# Reviewing a minibinder against a bacterial thioredoxin-like protein

The starting design is a helical minibinder of 90 residues that lays its first two helices against a bacterial thioredoxin-like fold domain-containing protein.

Target: MKIELYRTILCPRCLLVSRALQKIVAHSPHLELETIEVATNLMRTRKAGIKTVPTIKIGNDVLTGLILTPRMIHRFIEKHLQDNDSGPT

Starting design: GNSEEKEKAFQKILKEADKLLDKFVKEEGTEAAEELAFFIRIALKAAGPDKLEKAQKIIEAKINKVKNKKVKKKALKIVKKTFKKLLAAN

A model of the two together, with the target as the first chain:
Amino acid sequence: MKIELYRTILCPRCLLVSRALQKIVAHSPHLELETIEVATNLMRTRKAGIKTVPTIKIGNDVLTGLILTPRMIHRFIEKHLQDNDSGPT
Amino acid sequence: GNSEEKEKAFQKILKEADKLLDKFVKEEGTEAAEELAFFIRIALKAAGPDKLEKAQKIIEAKINKVKNKKVKKKALKIVKKTFKKLLAAN
Repeated sequence: MKIELYRTILCPRCLLVSRALQKIVAHSPHLELETIEVATNLMRTRKAGIKTVPTIKIGNDVLTGLILTPRMIHRFIEKHLQDNDSGPT
Repeated sequence: GNSEEKEKAFQKILKEADKLLDKFVKEEGTEAAEELAFFIRIALKAAGPDKLEKAQKIIEAKINKVKNKKVKKKALKIVKKTFKKLLAAN
């Protein structure tokens, strides 16, 4: 399952989100993390409908906010893992 | 220390403004104007008020080098309006 993190290096709060995602992906071999610097990927960011950072994207679903806690991040990922389990194996 | 790495990253991000200004100078006002405003809002907002004021000065200085007076005036209006809104929200 591919997880995208839209962020900028200028954003201190984005670092906390990045660290949480890296820990989760390190323990889950079928999770993939791609980090997108929005300042240098402006068209991709705009086309994805991303209006703020940090934003986590899985498929067409997004999680964004001023404060993204590790608990919120885990729940968002678990939601999409459970949805994948209801589909074809 | 670490302030040198942050300044280098800030300057790298400001170089993207050059690309957006070149596009704005080359062509249509509406789409290029929206891209420039979007860049300021999403990439620079997170930098905080001190960095925003510094970025505004740098971007306006780049715009002031534009030869086409109509394009320069339009770009300055968009940039000043966008930064004013971001700084007022802080």

On helix 1, the binder's A9, F10 and I13 cover the target's I9 and L10, while E16 meets target T40 and L20 meets target L42. On helix 2, F38 and F39 flank target L42, I42 sits against target V38 and the loop from I50 to V53, and E31 and E34 form salt bridges with target R46.

All structures and effects on binding here are computed, not measured. Each variant is compared with the baseline, the best design up to that point.

## E to L at position 16, F to I at position 38

This variant is a poorer predicted binder, with no reliable placement on the target. The baseline's F38 lies across target L42, T45 and R46, which a shorter, branched isoleucine may cover less well. E16's contact with target T40 is altered too, so neither change can be singled out.

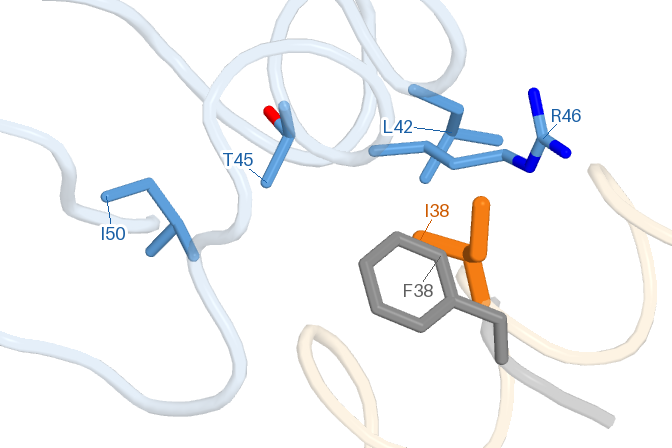
F to I at position 38 near target L42, T45, R46 and I50, with the old side chain gray, the new one orange and target residues blue. In every panel, a dashed line is a polar contact in that particular model; the description keeps to bonds found in a majority of the models.

## F to Y at position 38, K to R at position 72

The result is a better predicted binder and becomes the baseline. Y38 keeps the ring's contacts and adds a hydrogen bond to the backbone of target I50, made possible by its hydroxyl. That is the likelier source of the gain, since neither residue at position 72, on helix 4, steadily contacts the target.

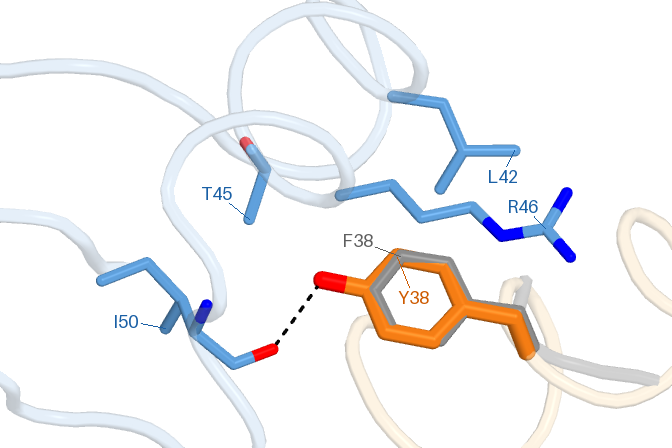
F to Y at position 38, with target L42, T45, R46 and I50.

## E to Y at position 31, F to I at position 39

This pair gives a far poorer predicted binder that cannot be positioned with confidence. It removes both E31's salt bridge to target R46 and the ring that rests on target A39 and L42. Either loss could contribute.

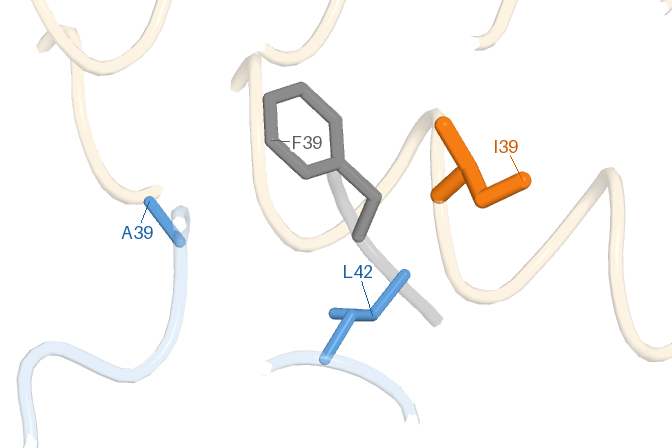
F to I at position 39, overlaid on the earlier pose beside target A39 and L42.

## L to I at position 20, E to D at position 31

Predicted binding is about the same, and the baseline stays. I20 still touches target L42, while the shorter D31 loses the salt bridge to target R46. That bridge appears dispensable, which casts more suspicion on losing F39 in the previous variant.

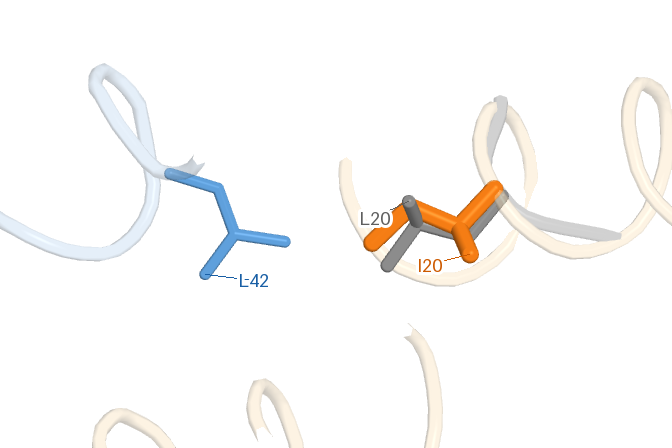
L to I at position 20, with target L42.

## K to I at position 12, K to W at position 51

Here the variant is a far better predicted binder, and both changes carry forward. Neither lysine made steady target contact. Now W51, on helix 3, lies against target L10, while I12, on helix 1, only grazes target T40. The binder's K6 and A9 also reach L10, and E16 loosens from T40. Enclosing that hydrophobic leucine plausibly explains the gain, though the changes are not tested separately.

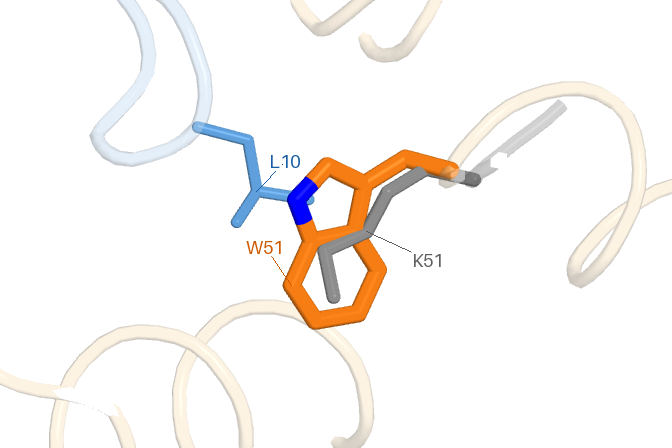
K to W at position 51, with target L10.

## Y to V at position 38, I to K at position 42

The variant is a far poorer predicted binder, and its docking is uncertain. Valine offers neither Y38's ring nor its hydrogen bond. Lysine brings a charge to where I42 fits against target V38, I50 and V53, probably an unfavorable setting for it.

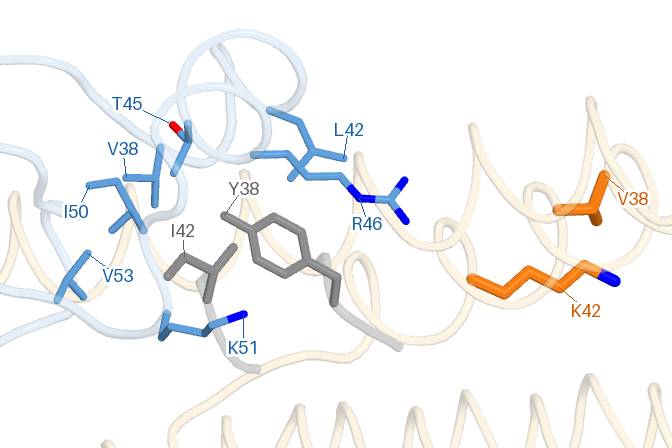
Y to V at position 38 and I to K at position 42, overlaid on the earlier pose near target V38, L42, I50 and V53.

## E to V at position 16, Y to N at position 38

These changes make a far poorer predicted binder with no dependable pose. E16 only brushes target A39 and T40, so losing Y38 seems the larger factor. Asparagine can hydrogen-bond, but is probably too short to cover target L42 and reach I50.

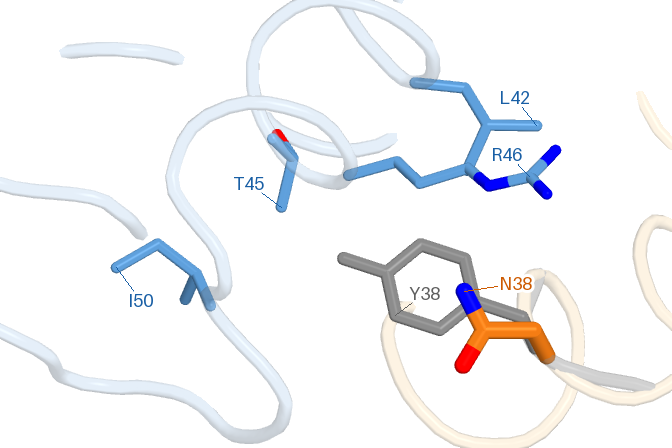
Y to N at position 38, with target L42, T45, R46 and I50.

## A to N at position 43, E to K at position 53

A better predicted binder results and takes over as the baseline. On helix 2, A43 only skimmed target T8, V38 and A39, whereas N43 sits against A39 and hydrogen-bonds to its backbone. That bond may supply the gain. Position 53, on helix 3, has no steady target contact, though its charge reversal could act indirectly.

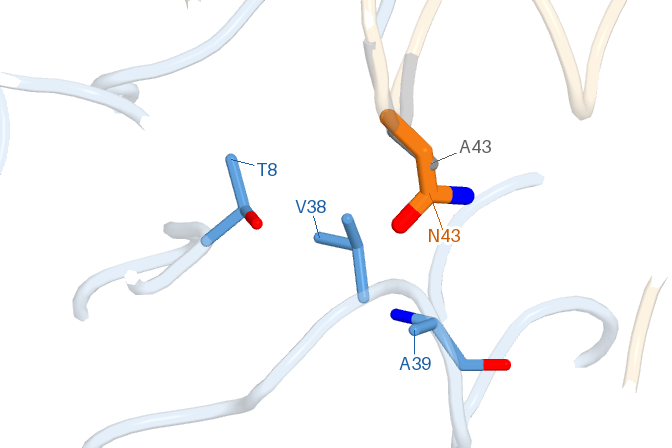
A to N at position 43, with target T8, V38 and A39.

## K to F at position 6, E to L at position 16

This is a poorer predicted binder. On helix 1, F6 adds target P12 to the existing L10 contact, and L16 settles against target A39. Other contacts appear with target T8 and I9, but the binder's A47 and W51 leave L10 and E5 leaves I9. The new contacts may be displacing more useful ones.

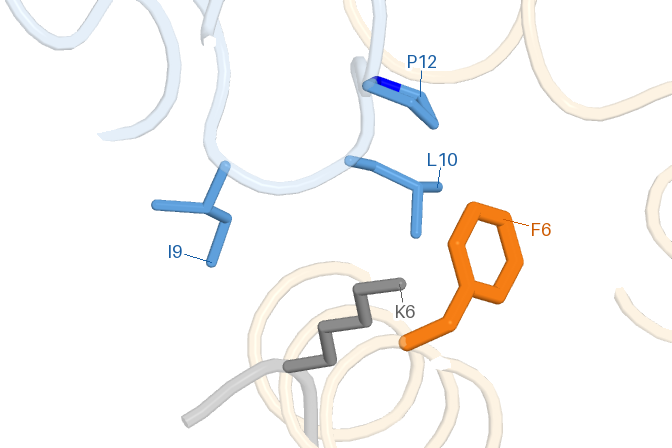
K to F at position 6, with target I9, L10 and P12.

## E to R at position 16, E to Q at position 31

The combination is a poorer predicted binder. R16, like the glutamate, only grazes target A39 and T40, and neutral Q31 loses the salt bridge to target R46. Losing that bridge was tolerated with aspartate, so the cost may instead lie in reduced negative charge or in the binder's L20 and E35 slipping off target L42.

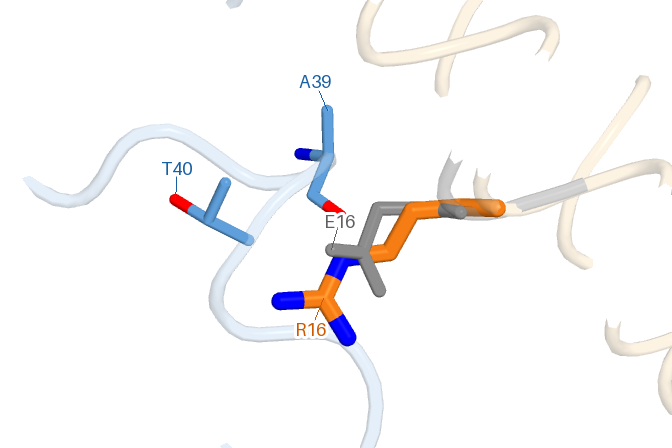
E to R at position 16, with target A39 and T40.

## E to D at position 35, A to S at position 46

Together these yield a poorer predicted binder. On helix 2, D35 trades contact with target L42 for a salt bridge to R46. S46 stays against target C11 and adds a hydrogen bond to the backbone of V53. Perhaps the new polar bonds do not repay the lost packing and the cost of shedding water.

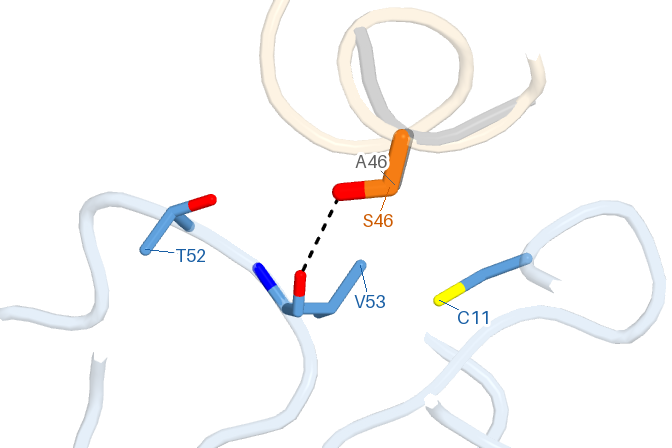
A to S at position 46, with target C11, T52 and V53.

## I to V at position 13, Y to L at position 38

This variant is a far poorer predicted binder, without a trustworthy binding pose. Valine shortens a side chain that touches target L10, and leucine lacks Y38's ring and its bond to target I50. Hydrophobicity alone seems insufficient at position 38, though V13 may share the blame.

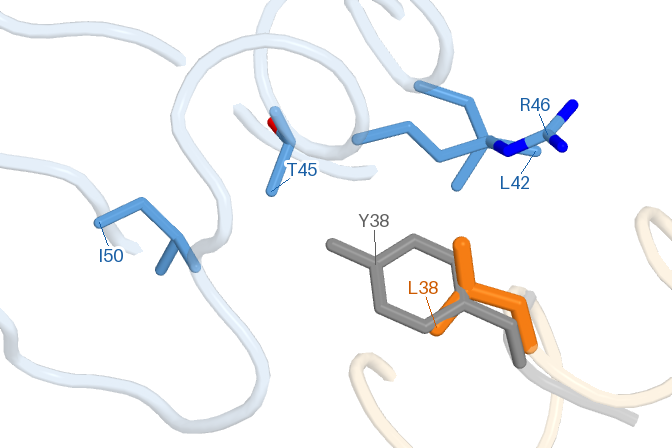
Y to L at position 38, with target L42, T45, R46 and I50.

## K to R at position 8, K to R at position 81

The variant is neither a better nor a poorer predicted binder, and it is not kept. These positions, on helices 1 and 4, retain their charge and make no steady target contact before or after.

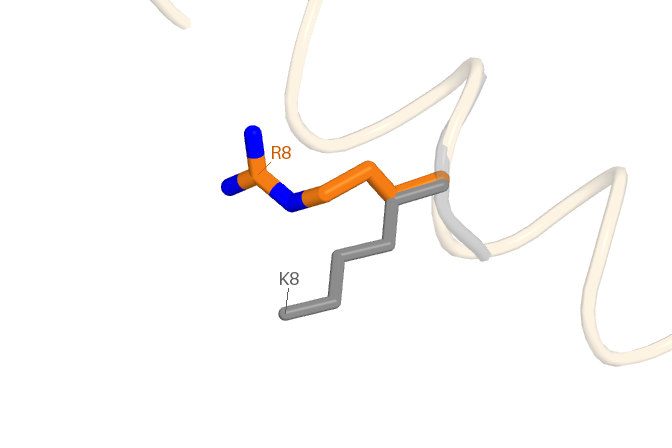
K to R at position 8, with no target residue close enough to draw.

## G to N at position 1, A to M at position 47

The outcome is a far poorer predicted binder. N1 loses a faint touch on target L15 at the binder's tip. M47, on helix 2, still meets target L10, but its bulk may nudge the binder aside: E5 leaves target I9, and E35 swaps target L42 for a salt bridge to R46.

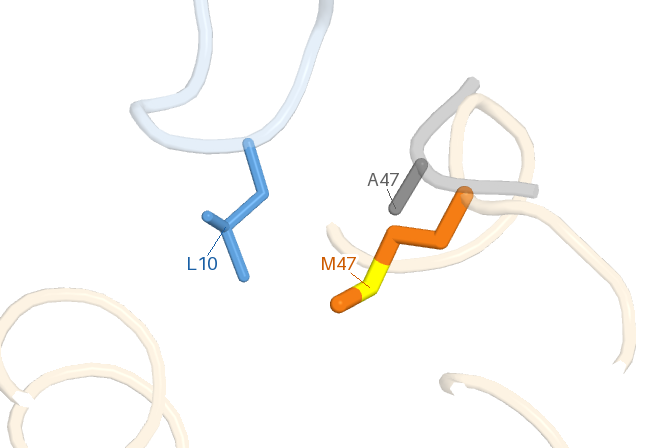
A to M at position 47, with target L10.

## E to Q at position 28, E to K at position 34

Predicted binding is essentially unchanged, so the baseline stands. Position 28, in a loop, has no steady target contact either way. K34 gives up the salt bridge and only skims target R46, suggesting that this bridge also contributes little.

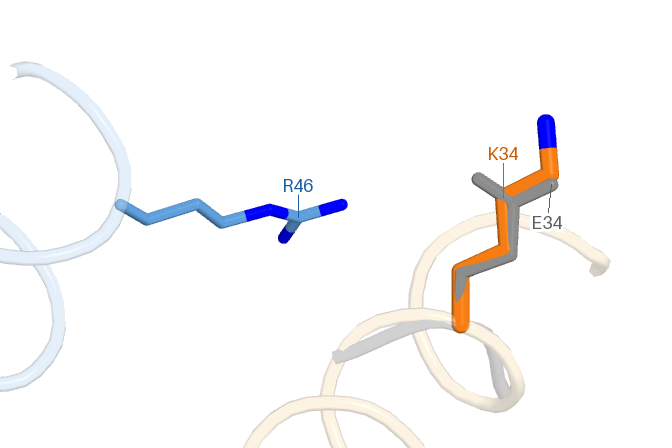
E to K at position 34, with target R46.

## L to F at position 20, A to V at position 46

The pair makes a far poorer predicted binder. F20 and V46 keep their contacts with target L42 and C11, respectively, but both are bulkier. The binder's I13 gains target I9 and N43 bonds to target T8, while W51, E5 and E35 lose their contacts. Crowding may be shifting the interface.

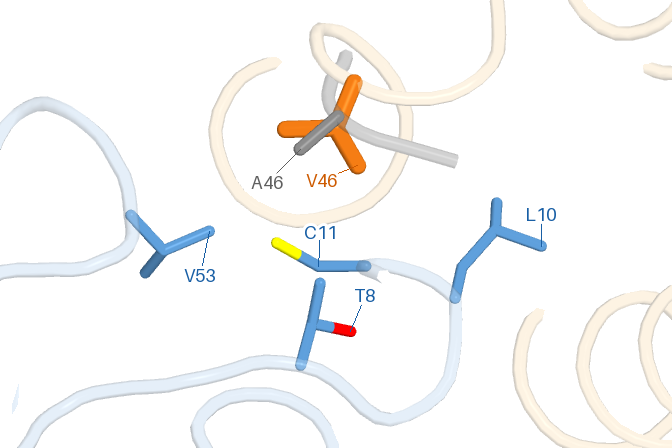
A to V at position 46, with target T8, L10, C11 and V53.

## E to V at position 5, N to K at position 43

This variant is a far poorer predicted binder and finds no convincing pose. On helix 1, E5 touched target I9. Lysine is likely too long to reproduce N43's bond to the backbone of target A39, and it adds charge in a close space, though V5 may also contribute.

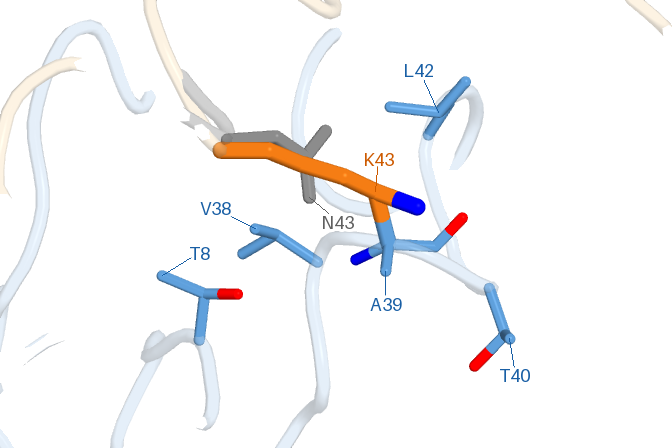
N to K at position 43, with target T8, V38, A39, T40 and L42.

## The resulting design

The best design carries I12, Y38, N43, W51, K53 and R72. It is a far better predicted binder than the start, with a confidently modelled interface.

Final design: GNSEEKEKAFQIILKEADKLLDKFVKEEGTEAAEELAYFIRINLKAAGPDWLKKAQKIIEAKINKVKNKKVRKKALKIVKKTFKKLLAAN

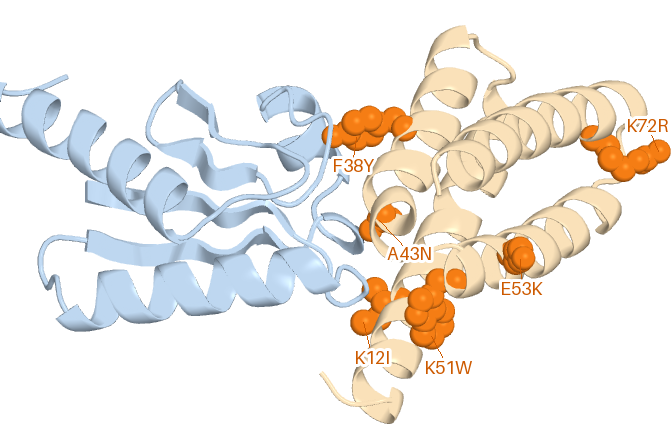
The whole final complex, with the target pale blue, the binder pale orange and side chains that differ from the start as orange spheres.

## What this target wants

The predictions favor a hydrophobic enclosure for target L10, built from the binder's F10, I13, A47 and W51, with K6 alongside. On helix 2, they favor F39 against target A39 and L42, and nonpolar I42 against target V38 and the I50 to V53 loop. Polar groups appear most useful in Y38 and N43, which bond to the backbone of target I50 and A39.

Since every variant pairs changes, the cautions are inferences. Avoid nonaromatic residues at positions 38 and 39, lysine at 42 or 43, and anything larger than alanine at 46 or 47. Position 20 accepts leucine or isoleucine, and no variant replacing E16 improves predicted binding. Either starting salt bridge to target R46 appears expendable, and extra contacts are not favored when they come at the expense of packing around target L10 and L42.